The surface this binder covers is a patch of strands, edged by loops and a short helical stretch, on a type VI secretion protein from Enterobacteriaceae. It mixes hydrophobic side chains with charged ones, and the 67-residue minibinder lies against it with its second and third helices.

Target sequence: MKTLHLDLRAREGVNNNAKGASLATVVRIYQLKDRQAFDNTDYPSLFAGDGQALQADRVAEKDVRLRPGESVTVDMPMETSAQFVAVAAMFIDPDLTQNSWRLVLTRDELDPARPRIIEASQNQLTLHPFKEK

Starting binder: NLAFYKAFAKMASGLSASSLYKLFVKLQEIYKNASDEDKDEFMVLFDIVYDAIEDARKAEEAEEDNQ

In silico complex, binder last:
Amino acid sequence: MKTLHLDLRAREGVNNNAKGASLATVVRIYQLKDRQAFDNTDYPSLFAGDGQALQADRVAEKDVRLRPGESVTVDMPMETSAQFVAVAAMFIDPDLTQNSWRLVLTRDELDPARPRIIEASQNQLTLHPFKEK
Amino acid sequence: NLAFYKAFAKMASGLSASSLYKLFVKLQEIYKNASDEDKDEFMVLFDIVYDAIEDARKAEEAEEDNQ
């Protein structure tokens, strides 16, 4: 059985403007049967569309408030039908060309004993690679 | 303008999470085209909406638990 086990780490400069002022943000975590709809849904539709775009694929979701310099642990059972974990941040000024406001993990990239670390820095989410300490 | 921010916060506290997400995206559209001076004031508005979203989501989850 897989466990969704994440460590969300916000840098002090998370969710900042051009002058470097930072805000807390909201990070949304989805468990999905398939990733295609998530990958093809734009930022406003994902957050402001009442979940309609992901209705067929979404089996679980959670919102987490993430403040500058804060680390938050997320522990959820991985639903048996979920093949992907999608993570998206409600940044005030997201980079919509690189789509660094979101990322996807496969079910196989999860480890029940070792949380996956996702860093939120400025307007970007980065998955730390799984490797030796 | 403190009075405006207080009125905005009161309005936001009365909205559902769905409405707050839509408000947030609308504020982003306006923010993107705002002058540099005005953009600083939007930081206060975004912070108010983030807080309201957190509160609305908690209230809606509590209501779902009672059903």

Every structure and every change in binding described here is a prediction, not a measurement. Each step makes replacements in the reference, the best design so far, and is compared with it.

## Positions 31, 43 and 50

The binder's Tyr31 grazes the target, Met43 rests on target loops, and Tyr50 lies across target residues 23 to 26, hydrogen bonding to Asn15, Thr25 and the Met90 backbone. What comes of phenylalanine in place of Tyr31, isoleucine in place of Met43 and valine in place of Tyr50?

Predicted affinity is lower, so the reference stays. Phe31 meets target Ile92, but Ile43 and Val50 both lose it, and Tyr50's hydrogen bonds vanish. The shorter side chains probably reach too little of the surface.

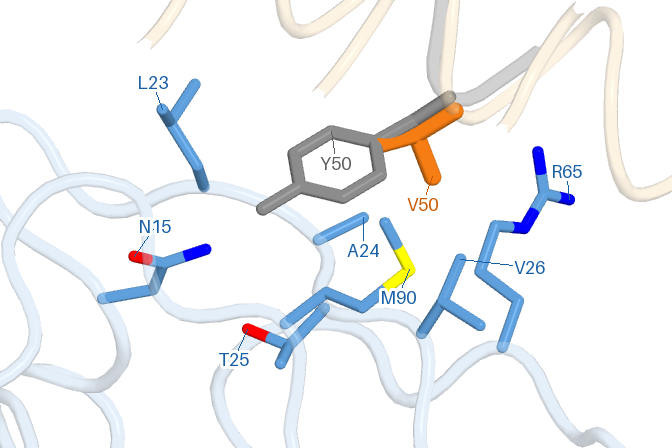
Valine in place of Tyr50 near target Asn15, Thr25 and Met90, with the old side chain gray, the new one orange and target residues blue. Each close-up shows one of several predicted models, with close polar atoms joined by dashes; the text follows the consensus of the predictions, so the two can differ.

## Position 55

The binder's Asp55 has no lasting contact with the target. Does asparagine in place of Asp55 matter?

Predicted binding is essentially unchanged, and the reference stands. Asn55 makes no steady contact either, which likely explains why the lost charge goes unnoticed.

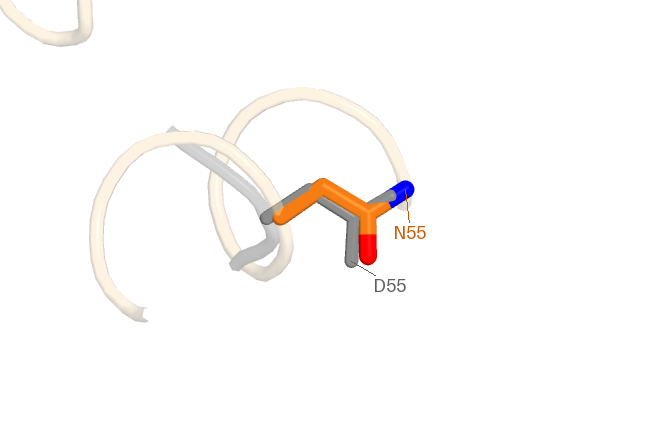
Asparagine in place of Asp55, with no target residue near enough to draw.

## Positions 40 and 47

The binder's Asp40 and Asp47 form salt bridges with target Lys19 and Arg65, respectively. How does it fare with serine in place of Asp40 and glutamate in place of Asp47?

It ranks about level, and neither replacement is kept. Both bridges disappear, while binder Asp36 moves against target Lys19. These charge pairs seem dispensable, perhaps because water competes for them.

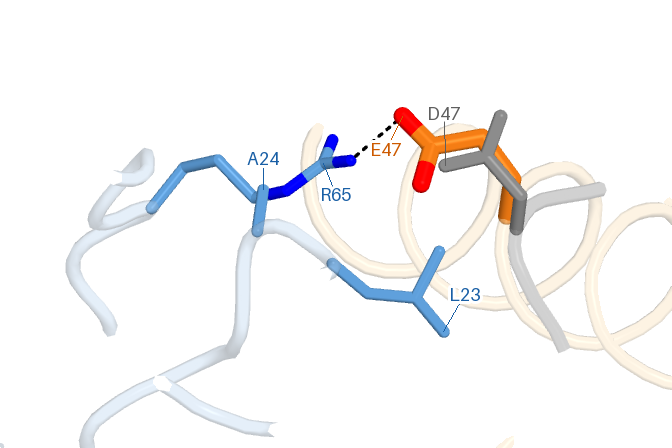
Glutamate in place of Asp47, beside target Leu23, Ala24 and Arg65.

## Positions 24, 31 and 53

The binder's Phe24 sits on target Met90, while Tyr31 and Ile53 only brush the surface. What follows from tryptophan in place of Phe24, phenylalanine in place of Tyr31 and methionine in place of Ile53?

The predicted effect is negative, and the reference holds. Trp24 extends to target residues 24 to 26, Met53 finds no steady partner, and the binder shifts, losing its bonds to target Asp50. The larger ring may force that move.

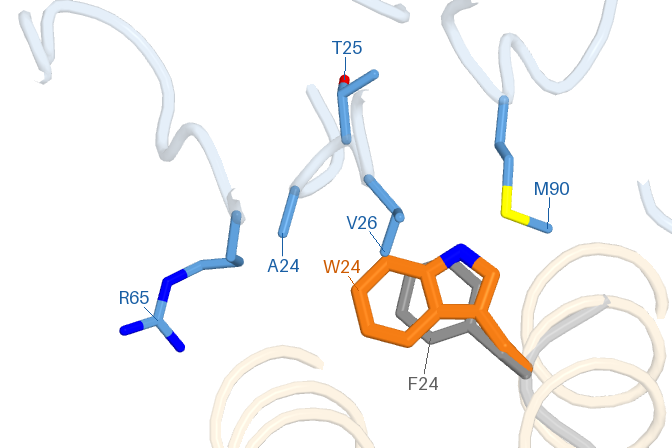
Tryptophan in place of Phe24 near target Val26 and Met90, with the old binder laid onto the new pose.

## Positions 21 and 46

The binder's Tyr21 lies against target Arg28, Phe47 and Met90 and hydrogen bonds to Arg28 and Asp63; Phe46 touches target Ile92. What happens with leucine in place of both Tyr21 and Phe46?

Predicted binding is greatly reduced, and the pair is discarded. No reliable pose emerges, so there are no new contacts to read. Losing both rings may remove too much support.

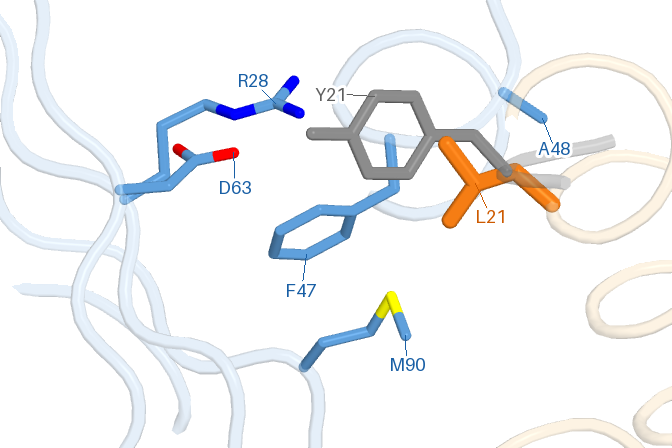
Leucine in place of Tyr21, with target Arg28, Phe47, Asp63 and Met90.

## Positions 51 and 63

The binder's Asp51 forms a salt bridge with target Arg65, and its Glu63 has no regular partner. What about glutamate in place of Asp51 and alanine in place of Glu63?

This design ranks higher and becomes the reference. Glu51 lies against Arg65 without the bridge, and Ala63 stays clear. Binder Phe46 gains target Leu23, and Ile53 settles on target Val26. Closer packing of the third helix may be the reason, though neither replacement is tested alone.

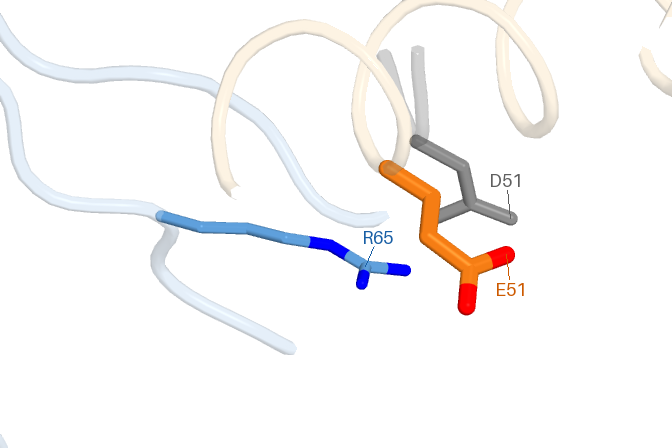
Glutamate in place of Asp51, next to target Arg65.

## Positions 21, 24 and 28

The binder's Tyr21 and Phe24 share target Met90, and Gln28 hydrogen bonds to target Tyr43 and the backbone of Phe91 and Ile92. How does the interface respond to arginine in place of Tyr21, histidine in place of Phe24 and valine in place of Gln28?

Predicted affinity is higher, and all three enter the reference. Arg21 forms salt bridges with target Asp50 and Asp63, despite the like charge of target Arg28 nearby. His24 hydrogen bonds to target Tyr43 and the Met90 backbone, and Val28 touches target Ile92. Adding polar bonds while still covering Met90 plausibly helps, but the credit cannot be divided.

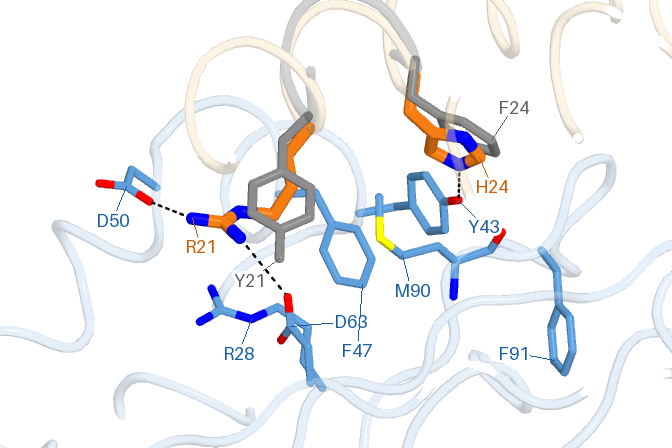
Arginine in place of Tyr21 and histidine in place of Phe24, among target Arg28, Tyr43, Asp50, Asp63 and Met90.

## Positions 46, 53 and 57

The binder's Phe46 covers target Leu23 and Ile92, Ile53 covers Val26 and Met90, and Arg57 leans on Asp63. What results from methionine in place of Phe46 and leucine in place of both Ile53 and Arg57?

The design ranks far lower and is dropped. Met46 loses target Leu23, Leu53 yields target Val26 to Leu57, and binder His24 loses its backbone hydrogen bond. Side-chain shape seems to matter here beyond hydrophobicity.

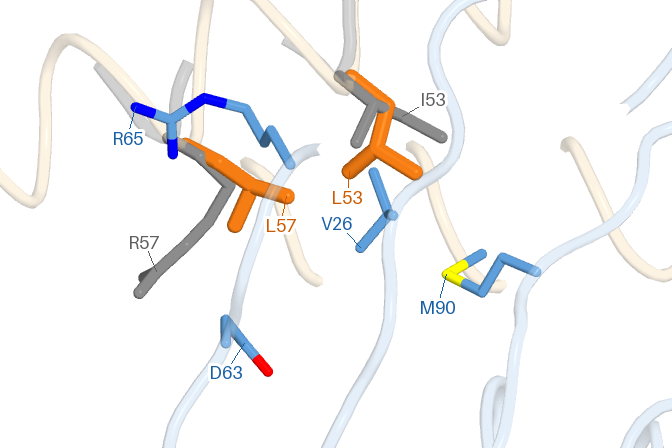
Leucine in place of Ile53 and Arg57 near target Val26, Asp63 and Met90, with the old binder laid onto the new pose.

## Positions 21 and 31

The binder's Arg21 spans target Arg28, Met90 and two aspartates, while Tyr31 rests on target Ile92. What do valine in place of Arg21 and phenylalanine in place of Tyr31 bring?

The predicted effect is strongly negative, leaving the reference as it is. Phe31 keeps Ile92. Val21 touches target Phe47 and Met90 but misses Arg28 and both aspartates, suggesting that it is too short.

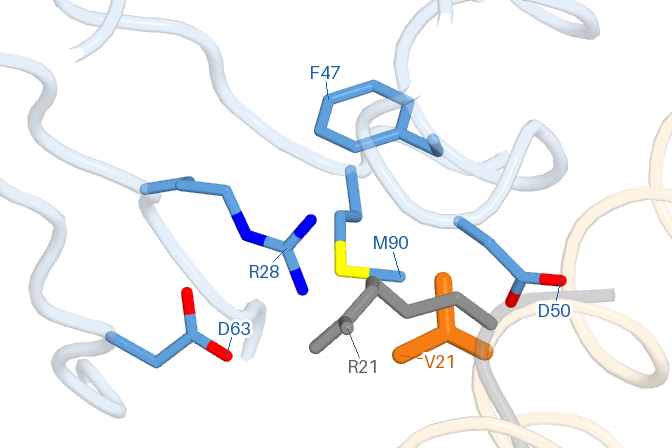
Valine in place of Arg21, with target Arg28, Phe47, Asp50, Asp63 and Met90.

## Positions 40 and 57

The binder's Asp40 pairs with target Lys19, and Arg57 lies against target Asp63. What is the effect of tyrosine in place of Asp40 and leucine in place of Arg57?

Predicted affinity is much lower, and neither is adopted. Tyr40 has no steady contact, Leu57 sits on Asp63, and binder His24 again loses its backbone bond. Since the Lys19 bridge seemed dispensable earlier, suspicion falls on a greasy leucine beside a carboxylate, though tyrosine's bulk could contribute.

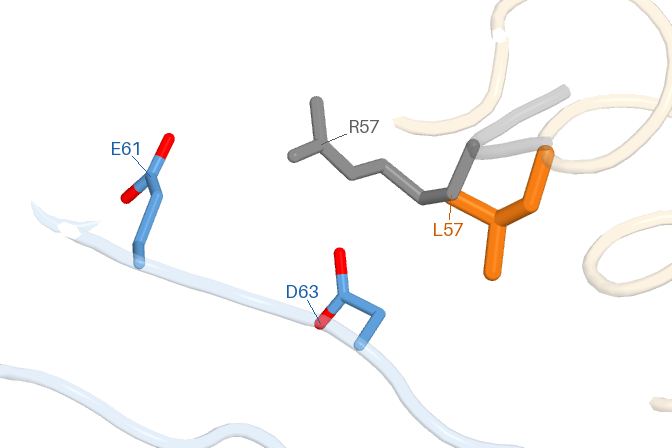
Leucine in place of Arg57, near target Glu61 and Asp63.

## Positions 25 and 46

The binder's Val25 nestles against target Pro44, Phe47 and Ala48, and Phe46 against Leu23 and Ile92. Where do alanine in place of Val25 and tyrosine in place of Phe46 lead?

Predicted binding is sharply reduced, so the reference remains. The model finds no dependable pose. Alanine may leave a gap, or the tyrosine hydroxyl may suit its hydrophobic neighbours poorly.

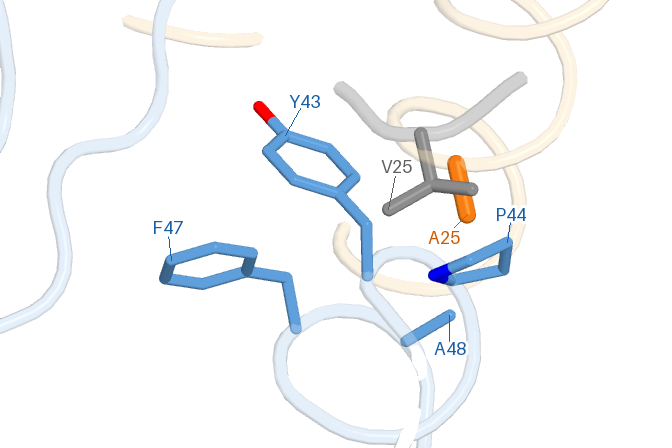
Alanine in place of Val25, facing target Tyr43, Pro44, Phe47 and Ala48.

## Positions 21 and 61

The binder's Arg21 bridges to target Asp50 and Asp63, and its Glu61 just skims Asp63. What changes with phenylalanine in place of Arg21 and leucine in place of Glu61?

The predicted effect is neutral, and the reference is retained. Leu61 has no lasting contact. Phe21 still covers target Arg28 and Met90, while binder Ser18 and Lys22 take up target Asp50. Reach may therefore matter more than charge at position 21.

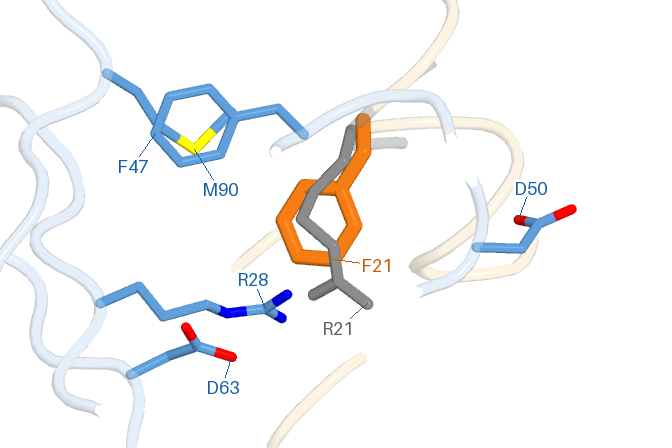
Phenylalanine in place of Arg21, with target Arg28, Asp50, Asp63 and Met90.

## Position 57

The binder's Arg57 rests on target Asp63 without a salt bridge. What does serine in place of Arg57 do?

Predicted binding is improved, making this the reference. Ser57 hydrogen bonds to Asp63, binder Ile53 now touches that residue too, and binder Ser18 regains target Asp50. A small hydrogen-bond donor apparently suits this carboxylate better than a long chain.

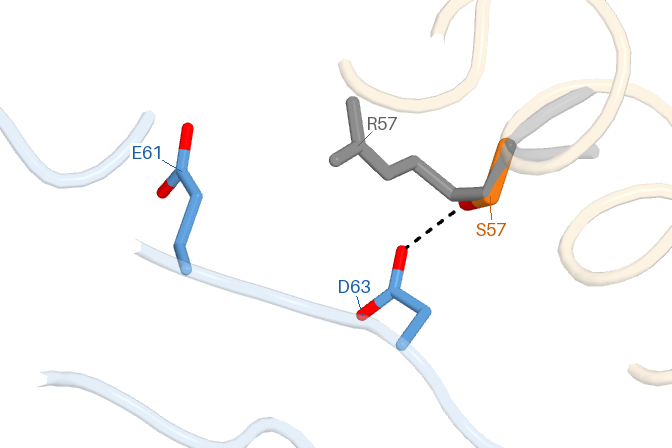
Serine in place of Arg57, near target Glu61 and Asp63.

## Positions 30, 47 and 49

The binder's Ile30 and Val49 have no steady target contact, and Asp47 now only grazes target Leu23, Ala24 and Arg65. What happens with leucine in place of Ile30, glutamate in place of Asp47 and threonine in place of Val49?

Predicted affinity is about the same, and none is carried forward. Leu30 and Thr49 stay off the interface. Glu47 gains a salt bridge to target Arg65 and a hydrogen bond to the Ala24 backbone, so extra contacts need not bring a gain.

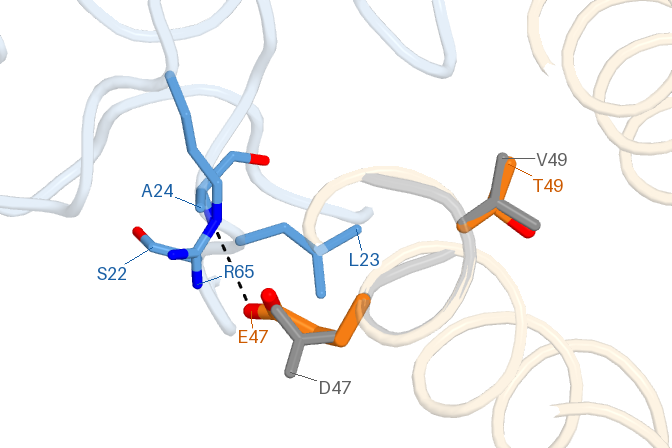
Glutamate in place of Asp47 and threonine in place of Val49, with target Leu23, Ala24 and Arg65.

## Positions 21, 22 and 61

The binder's Arg21 reaches target Arg28 and the aspartates, Lys22 touches target Ala48, and Glu61 now pairs with target Lys62. What comes of valine in place of Arg21, tyrosine in place of Lys22 and lysine in place of Glu61?

The design ranks much lower and is set aside. Tyr22 keeps Ala48, but Lys61 loses the pairing and Val21 again falls short of Arg28. As with the earlier valine, binder Ile53 leaves target Met90, pointing to position 21 as a likely cause.

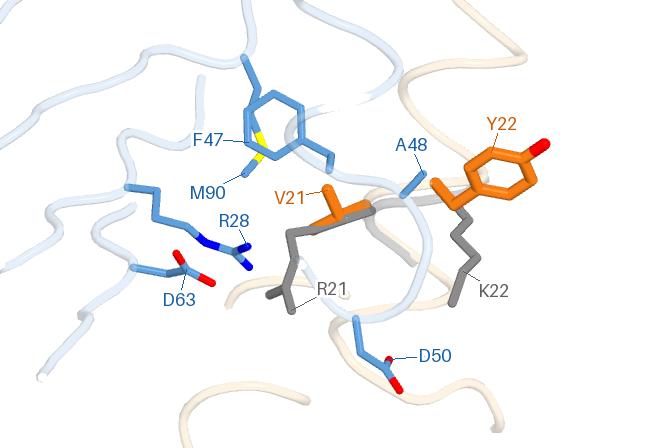
Valine in place of Arg21 and tyrosine in place of Lys22, near target Arg28, Phe47, Ala48 and Met90.

## Positions 18, 42 and 47

The binder's Ser18 hydrogen bonds to target Asp50, Phe42 lies away from the interface, and Asp47 brushes its edge. How do alanine in place of Ser18, leucine in place of Phe42 and glutamate in place of Asp47 fare?

The predicted effect is negative, and the reference is unchanged. Ala18 touches Asp50 without a hydrogen bond, Glu47 bridges to target Arg65, and binder His24 loses its backbone bond. Glu47 appeared in neutral steps, so the missing serine hydroxyl, or altered packing within the binder around Leu42, is more likely responsible.

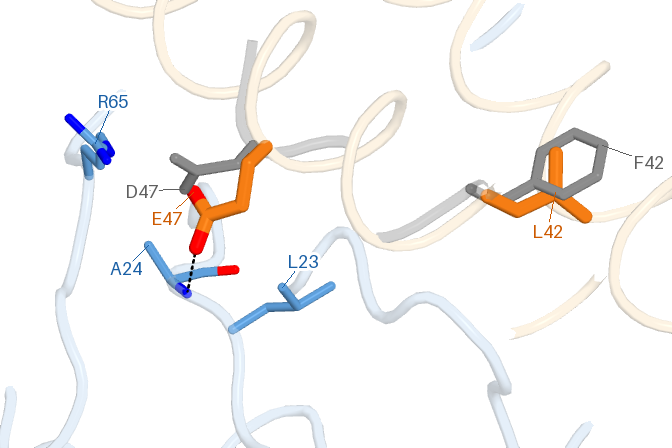
Glutamate in place of Asp47 and leucine in place of Phe42, with target Leu23, Ala24 and Arg65.

## What this target wants

The best design carries Arg21, His24, Val28, Glu51, Ser57 and Ala63. It ranks far higher than the starting binder, with a confidently predicted interface.

Final binder: NLAFYKAFAKMASGLSASSLRKLHVKLVEIYKNASDEDKDEFMVLFDIVYEAIEDASKAEEAAEDNQ

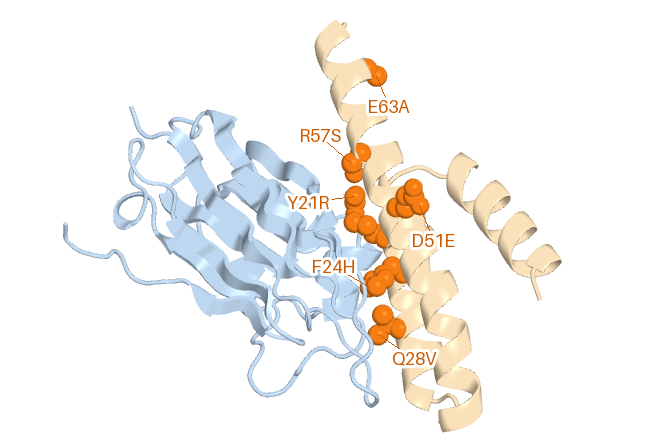
The whole final complex, with the target pale blue, the binder pale orange and side chains that differ from the start as orange spheres.

The predictions favor a hydrophobic centre: binder Val25 on the target's helical stretch, Phe46 on target Leu23 and Ile92, Ile53 on target Val26 and Met90, and Tyr50 both packing and hydrogen bonding. Binder position 21 does best with a long or aromatic side chain that covers target Arg28 and Met90, and position 24 with a modest ring able to hydrogen bond. At the edges, serines at binder positions 18 and 57 suit target Asp50 and Asp63, while salt bridges from positions 40 and 47 appear optional.

The predictions disfavor designs with valine or leucine at binder position 21, tryptophan at 24, leucine at 57, or replacements of Val25, Phe46 or Tyr50. These all came with other changes, so each warning remains an inference.